Q: The target is the UPF0434 protein N838_29385 from Chromatiaceae, with this sequence: MALWHDRALAPNLGLGPPPAGPSTWPQPENESPVMLNKTLLDILVCPVTKGPLHYDRDQAELISVAGRLAYPIRNDIPILLEDEARALSDDEVAHWRQR

The starting design is a 94-residue minibinder: DKLSKKELINIIEQFYNYTSNRILEELGKDSKFAKKLIKVLSDIIDKLKSGEADEKLLKDFEKFVDKNEKEIKKSKIVKSIVITFDILIDLIIN

The predicted pose of the binder on its target:
């Protein structure tokens, strides 16, 4: 089994001081702090299976068909944690497998 | 077509800009660890943009995260942000 869950994370980085490099802070226009980039959602992978995810906008979820999991998106942050994910029903698996 | 390395780097930078304030909110505005995590992420983005990133960068980030598991686990939001960065860094390097 892959160690992508909570345990995929490694210790100790030798990183230097902050660069001048972060681009400008998010703009306050429209006052939503969140513009979750659909492209970001399309490239994320399931931390359990490393397989693709489907974005379900209506349920605010990222669907791992191979893992049979639906990861919630909370406050526009993908919650890619297995213990926070909902199990998919067989009907849901069949639905997303065809997409 | 498929995403270029430049496009992936733009996405990880946008995610950093979007999430950096949220890390402070979750761990506390006075959290030295939150500020350290934000700095580590900023430095990673700079290395990715300079083209000097390699597998060592990913492994070093993963070591940092494991060393600081207690602090990261204080917030499921922060933990999720860190996992997302790990995925994105891996995609850009590999």
């Amino acid at each position: 089994m892959a160690l992508w869950h909570d345990r995929a994370l490694a210790p100790n980085l030798g990183l230097g001081p902050p660069p001048a490099g972060p681009s400008t802070w998010p703009q306050p226009e429209n006052e939503s702090p969140v513009m979750l980039n659909k492209t970001l959602l399309d490239i994320l992978v399931c931390p359990v299976t490393k397989g693709p995810l489907h974005y379900d906008r209506d349920q605010a979820e990222l669907i791992s068909v191979a893992g049979r999991l639906a990861y919630p998106i909370r406050n526009d942050i993908p919650i890619l944690l297995e213990d926070e994910a909902r199990a998919l029903s067989d009907d849901e698996v069949a639905h997303w497998r065809q997409r | 077509d498929k995403l270029s390395k430049k496009e992936l780097i733009n996405i990880i930078e946008q995610f950093y800009n979007y999430t950096s304030n949220r890390i402070l909110e979750e761990l506390g505005k006075d959290s030295k660890f939150a500020k350290k995590l934000i700095k580590v992420l900023s430095d990673i983005i700079d290395k990715l943009k300079s083209g000097e990133a390699d597998e060592k960068l990913l492994k070093d980030f993963e070591k940092f995260v494991d060393k600081n598991e207690k602090e990261i686990k204080k917030s499921k939001i922060v933990k999720s942000i860190v996992i997302t960065f790990d995925i994105l860094i891996d995609l850009i390097i590999n």

Where do they meet?

A: The site includes a largely hydrophobic target patch around L40, I43 and V45, and a loop carrying I77, I79 and L81, with acidic D83 and E84 nearby. From binder helix 1, I11 and F15 rest against target L40, while Y18 hydrogen-bonds to the backbone of target N75. From binder helix 4, L88 and L91 cover target I43, S80 meets target I79, and K76 forms a salt bridge with target E84. All structures and outcomes here are computed predictions, not experimental measurements.

Q: How would you describe the impact of the binder substitutions L3T/R22V/L88Y on binding?

A: Strongly negative, most likely, with no reliable complex predicted. Binder L3 and L88 both lie against target I43 in the starting design. Polar threonine and bulky tyrosine may suit that hydrophobic surface poorly, though their effects cannot be separated from R22V. The starting design remains the parent sequence, the best so far and the basis for new variants.

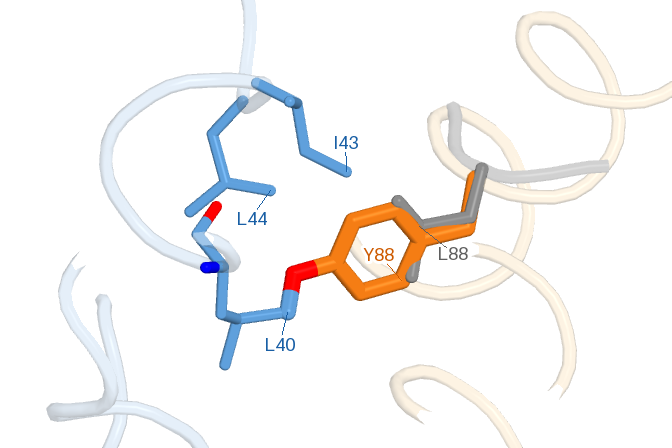
L88Y beside target L40, I43 and L44, with the old side chain gray, the new one orange and target residues blue. The close-ups each come from a single predicted structure, whose polar contacts are dashed; the discussion ignores those that don't recur across predictions.

Q: Is I77M/I83V harmful or helpful?

A: Helpful, the predictions suggest. Binder I77 only grazes target I77 and I79, whereas methionine settles against both, perhaps because it is longer and more flexible. Binder position 83 stays in marginal contact. The pose also shifts, bringing binder T19 onto target I77. This variant becomes the parent sequence.

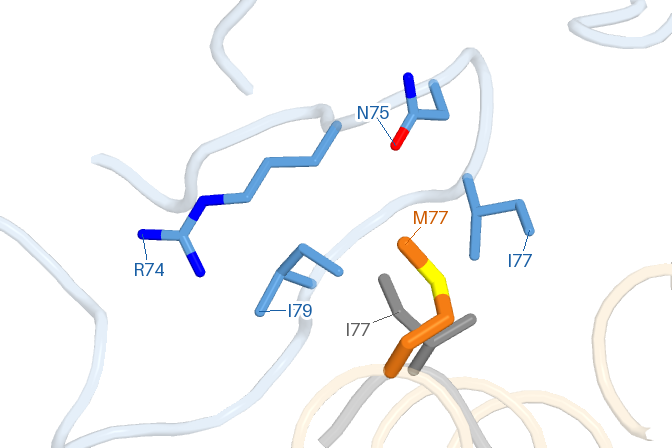
Binder I77M with target R74, N75, I77 and I79.

Q: Is binding to the target worse or better with Q14H/F15L/I87V?

A: Much worse, as modelled. In the parent sequence, Q14 hydrogen-bonds to target N37 and F15 leans on target L40. The variant has no dependable pose, so disruption of those contacts is only a possible explanation.

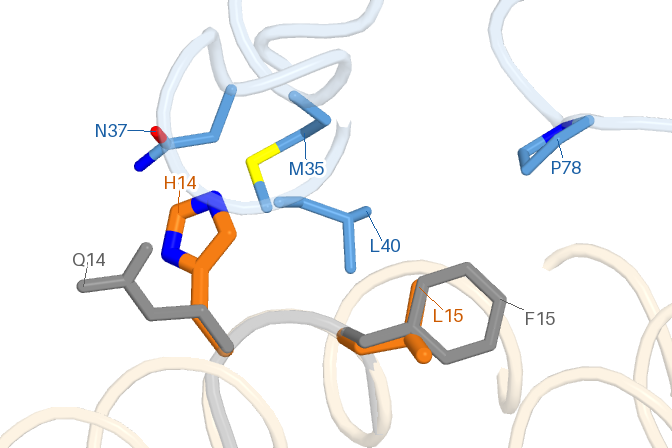
Q14H/F15L, overlaid on the earlier pose, near target M35, N37 and L40.

Q: What is the impact of Y18L/N21Y/L88W?

A: Very negative in the prediction, which finds no convincing placement. Leucine cannot make the hydrogen bond from binder Y18 to target N75, and tryptophan may be too large where binder L88 meets target L40, I43 and L44. Binder N21 has no stable contact to lose.

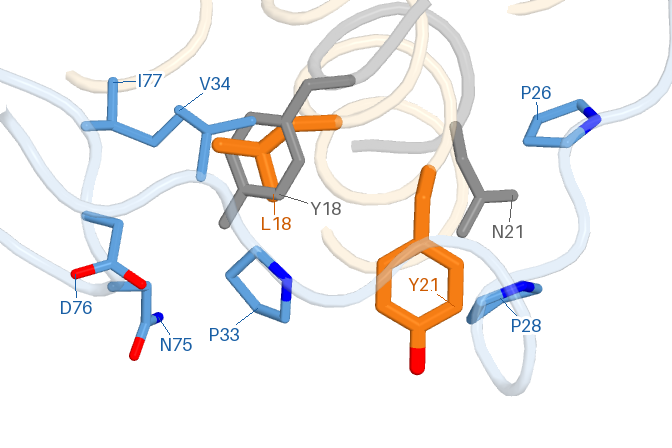
Y18L/N21Y with target residues including V34, N75, D76 and I77.

Q: Does R22H/S80I/V83Y harm or help?

A: It is predicted to harm binding greatly, leaving the pose uncertain. The parent sequence uses R22 to hydrogen-bond to target N75 and fits the small S80 against target I79. Extra bulk at binder positions 80 and 83 could hold the helix away from that loop.

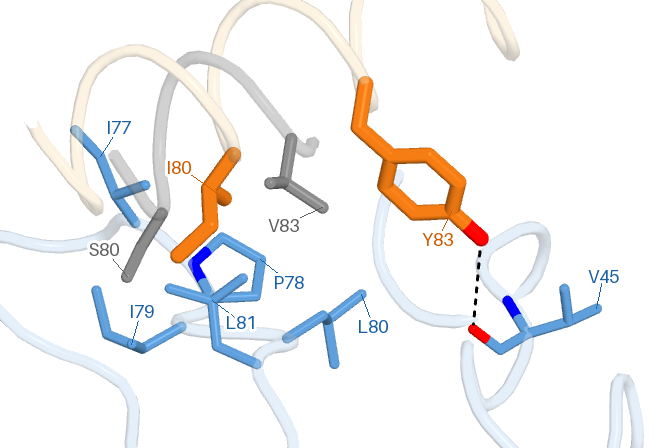
S80I/V83Y beside target V45 and the loop from I77 to L81.

Q: Is binding worse or better with L8V/Q14L/M77I?

A: Worse, by prediction. Binder L14 cannot hydrogen-bond to target N37, and in the shifted pose the restored isoleucine only brushes target I79. Binder position 8 remains peripheral. This fits a benefit from methionine at 77, although the lost hydrogen bond may matter too.

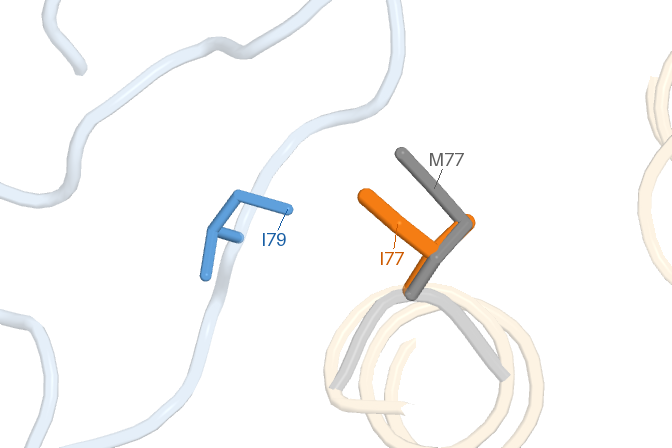
M77I beside target I79, with the old binder overlaid on the new pose.

Q: How would you describe the effect of Q14H/S80L?

A: The expected effect is strongly negative, and no trustworthy pose emerges. Histidine may not reproduce glutamine's hydrogen bond to target N37, and leucine may crowd target I79. Either could be responsible.

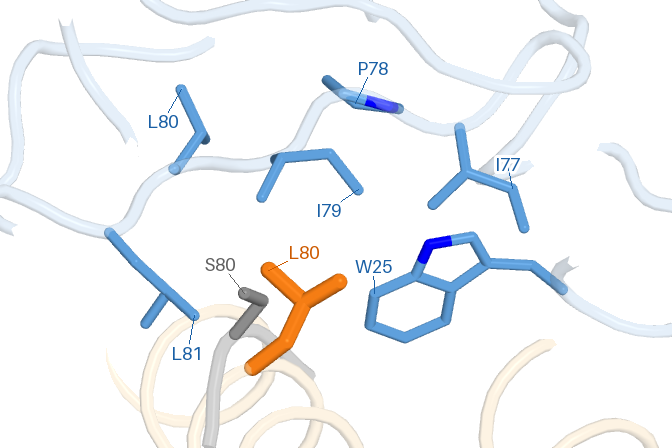
S80L with target W25 and the loop from I77 to L81.

Q: Is S80F/I87M harmful or helpful?

A: Very harmful, apparently, with no well-defined complex predicted. Binder I87 only skims target L44, V45 and L80, while binder S80 sits directly against target I79. Another poor result with a large residue at 80 suggests limited room, though I87M may contribute.

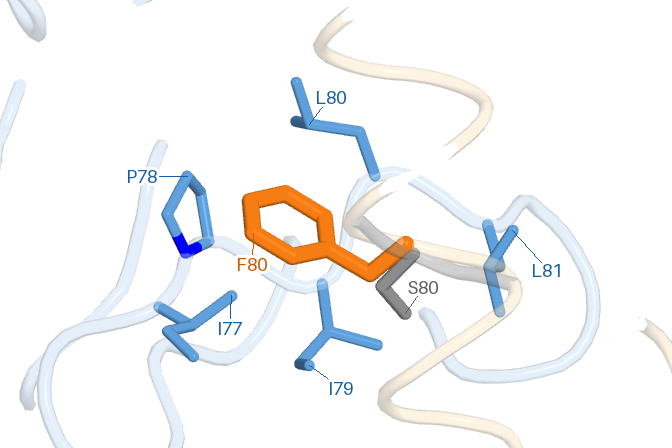
S80F, overlaid on the earlier pose, beside target I77 through L81.

Q: Is binding worse or better with I11Y/Q14F/I87L?

A: Far worse, as computed. Binder I11 nestles among target T39, L40 and I43, but tyrosine finds no lasting contact. Binder F14 reaches target V34 and M35, yet the pose moves, and binder F15, Y18 and T19 lose target L40, D76 and I77, respectively. The new aromatic contacts seem a poor trade.

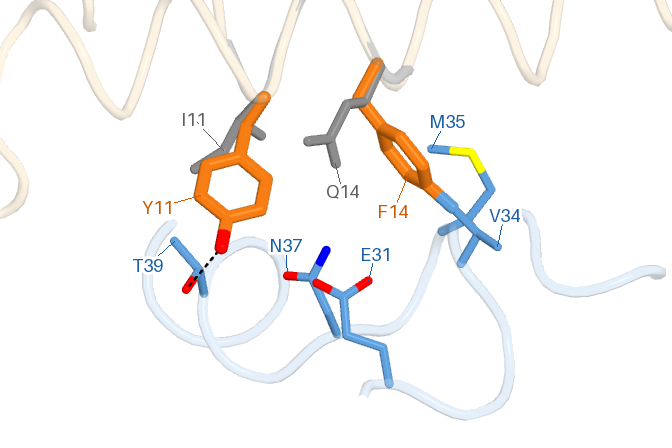
I11Y/Q14F near target V34, M35, N37 and T39, with the old binder overlaid on the new pose.

Q: What impact does T19Y/R22Q/T84I have?

A: A negative one, according to the predictions, despite several new contacts. Binder Y19 hydrogen-bonds to the backbone of target D76, binder I84 meets target P78 and L80, and binder S80 gains hydrogen bonds to the same loop. However, binder Q22 disengages, and in the shifted pose binder Y18 loses target I77, binder M77 loses target I79, and binder K76 loses a salt bridge to target D83. Those losses may outweigh the gains.

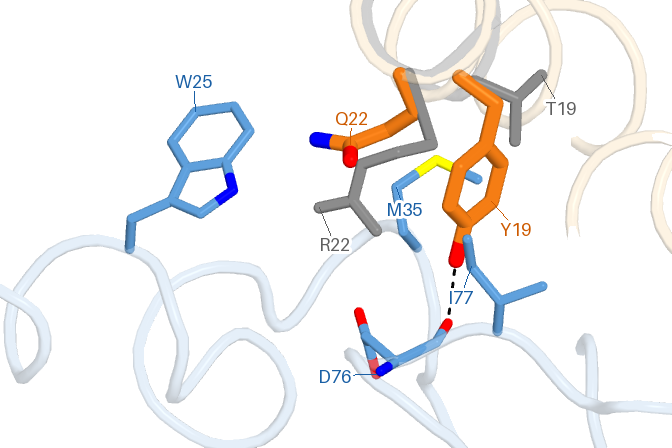
T19Y/R22Q near target M35, D76 and I77, with the old binder overlaid on the new pose.

Q: Is Y18R/I87V/L91F harmful or helpful?

A: Severely harmful, as modelled, with no credible pose. Binder Y18 lies against target M35, D76 and I77, and charged, flexible arginine may be a poor replacement for its ring. Phenylalanine could also disturb the fit of binder position 91 against target I43.

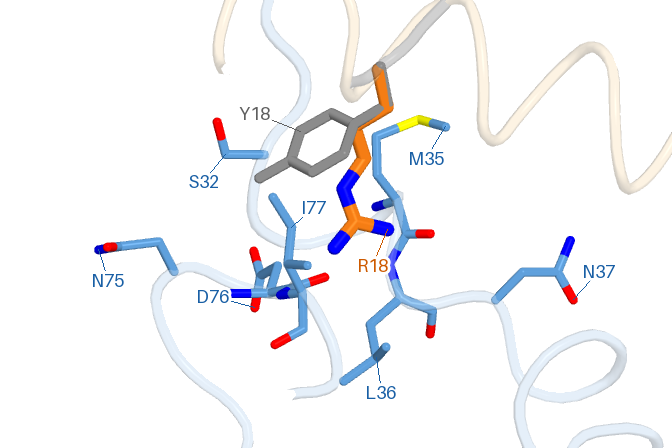
Y18R, overlaid on the earlier pose, near target M35, N75, D76 and I77.

Q: Is binding worse or better with I11L/I87T?

A: Much worse is the prediction, and the binder cannot be placed reliably. Leucine branches differently from isoleucine, which may matter against target T39, L40 and I43. Threonine meanwhile brings a hydroxyl to a position bordering hydrophobic target L44, V45 and L80.

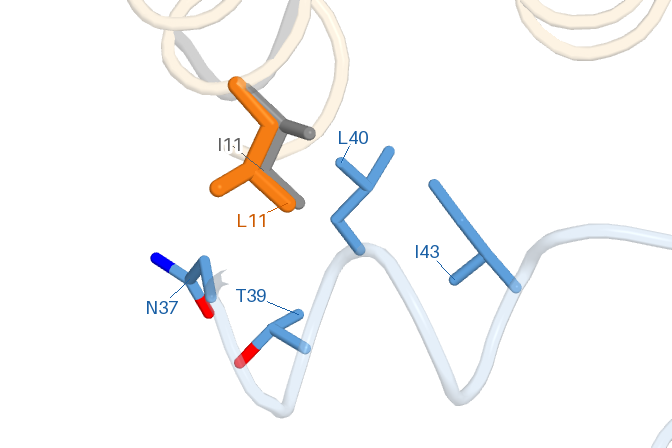
I11L, overlaid on the earlier pose, with target N37, T39, L40 and I43.

Q: How would you describe the impact of Y18M/R22N?

A: Negative, in the computed comparison. Binder M18 touches target V34 in place of tyrosine's broader set of partners, and the shorter binder N22 hardly reaches target I77. Both hydrogen bonds to target N75 disappear, plausibly loosening the hold on the loop.

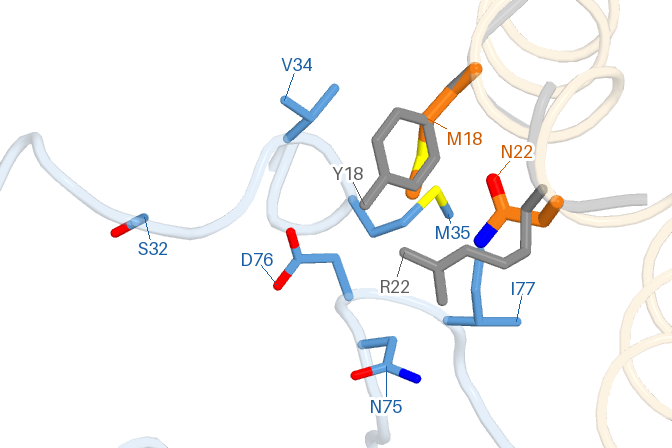
Y18M/R22N with target V34, M35, N75, D76 and I77.

Q: Does Y18F/K76H harm or help?

A: It is expected to harm binding. The pose shifts, and phenylalanine keeps target D76 and I77 but lacks the hydroxyl for bonding to target N75. Histidine hydrogen-bonds to target E84, replacing lysine's salt bridges to target D83 and E84. Either polar loss could explain the decline.

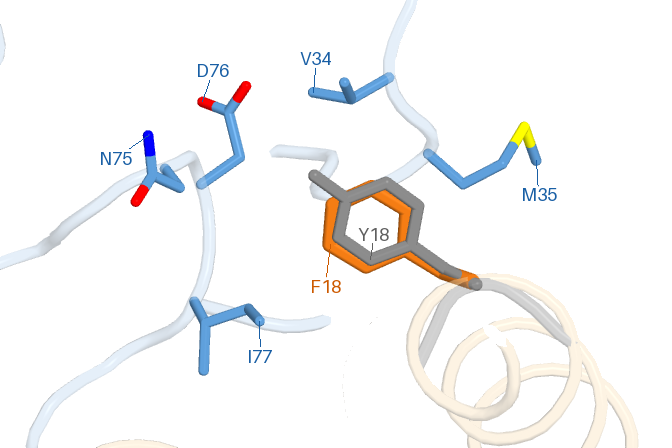
Y18F near target N75, D76 and I77, with the old binder overlaid on the new pose.

Q: Is binding worse or better with F15A/Y18I?

A: Predicted binding is far worse. Binder A15 no longer reaches target L40, and binder I18 contacts target V34 and M35 while giving up target N75 through I77. Other contacts rearrange, but they apparently cannot make up for removing both aromatic rings.

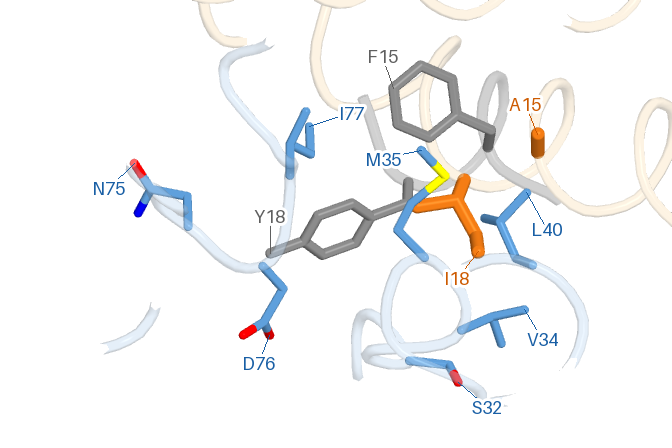
F15A/Y18I with target V34, M35, L40 and N75 through I77.

Q: What is the effect of I11M/R22S?

A: Strongly negative, as modelled. Methionine retains target T39, L40 and I43, while serine loses the hydrogen bond to target N75 and scarcely meets target I77. Binder K76 also loses target D83, and binder M77 loses target I79. These changes do not clearly account for so large a drop.

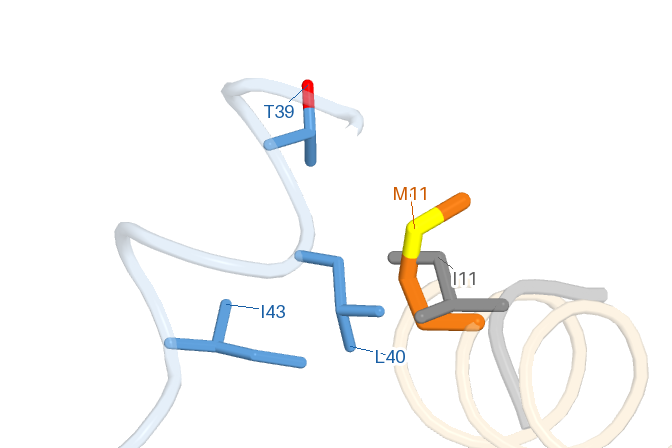
I11M with target T39, L40 and I43.

Q: Is R22H/V83F harmful or helpful?

A: Very harmful, the predictions indicate. Histidine keeps target I77 but loses target N75, and phenylalanine gains target P47 and L80. Elsewhere, binder F15 moves from target L40 to M35, and binder L88 loses target L44. The larger residue at 83 may upset the fit, but the cause is unclear.

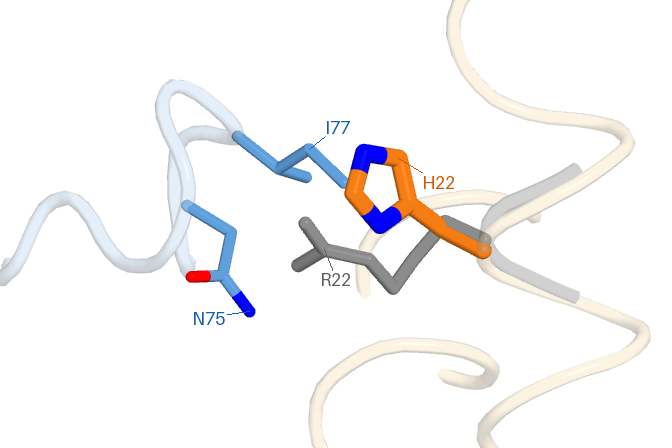
R22H near target N75 and I77, with the old binder overlaid on the new pose.

Q: Is binding worse or better with N21G/R22V/S80A?

A: Better, by prediction. In a shifted pose, binder A80 touches target L81 as well as I79, and binder V22 rests on target I77 without arginine's hydrogen bond. Binder position 21 still has no steady partner, and binder F15 trades target L40 for M35. Compact nonpolar side chains may suit this hydrophobic loop, though no substitution earns the credit alone. Evidently the bond from binder R22 to target N75 and the contact of binder F15 with target L40 are dispensable here. This variant becomes the parent sequence.

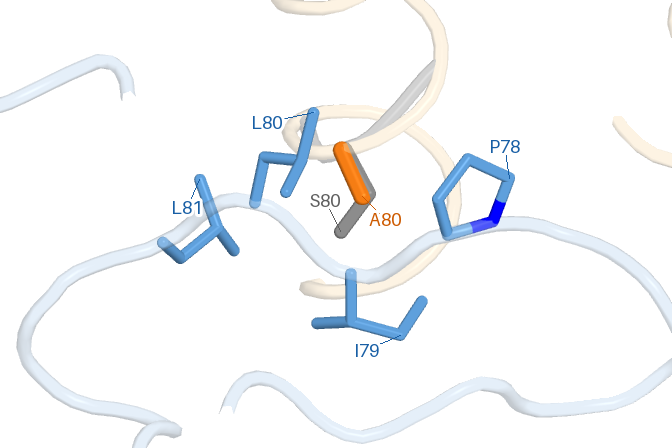
S80A beside target P78 through L81, with the old binder overlaid on the new pose.

Q: How would you describe the impact of L8I/K36Y/K76W?

A: Strongly negative in the predictions. The pose changes, and tryptophan lies against target R74 and I79, giving up lysine's salt bridges to target D83 and E84. Binder positions 8 and 36 have little or no target contact either way, so lost charge pairing is the likeliest explanation.

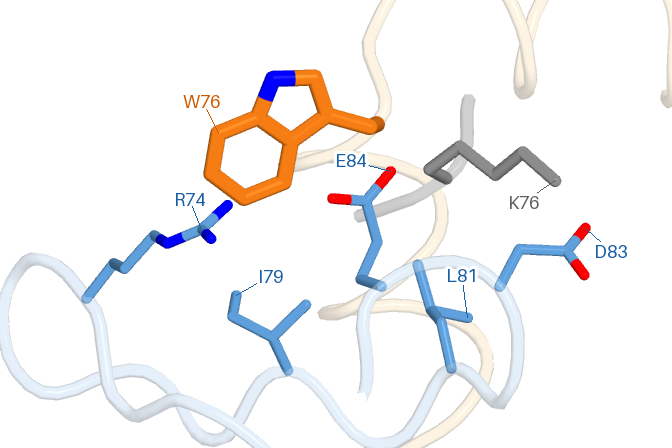
K76W with target R74, I79, L81, D83 and E84.

Q: Which design is best overall?

A: The one carrying N21G/R22V/I77M/S80A/I83V, which has a confidently modelled interface and is predicted to be far better than the start.

Its sequence is: DKLSKKELINIIEQFYNYTSGVILEELGKDSKFAKKLIKVLSDIIDKLKSGEADEKLLKDFEKFVDKNEKEIKKSKMVKAIVVTFDILIDLIIN

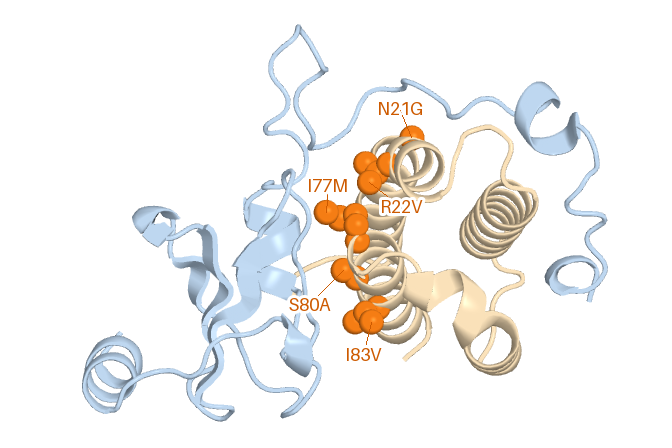
The whole final complex, with the target pale blue, the binder pale orange and side chains that differ from the start as orange spheres.

Q: What does this target want from a binder?

A: The predictions favor closely fitting hydrophobic side chains across both parts of the site. Aliphatic binder L3, I11, L88 and L91 cover the target helix around L40 and I43. Aromatic binder F15 and Y18 meet target M35, with the tyrosine also hydrogen-bonding to the backbone of target N75.

Along the target loop bearing I77, I79 and L81, they favor a flexible methionine at binder position 77 and compact binder residues at T19, V22, A80 and V83, supported by K79 and I81. A lysine at binder position 76 pairs with target D83 and E84.

They disfavor variants that put bulk at binder positions 80, 83 or 88, replace binder I11, F15, Y18 or I87, or remove the charge of binder K76. Because the substitutions always come in combinations, each positional preference is an inference, and a new contact should be weighed against what is lost elsewhere.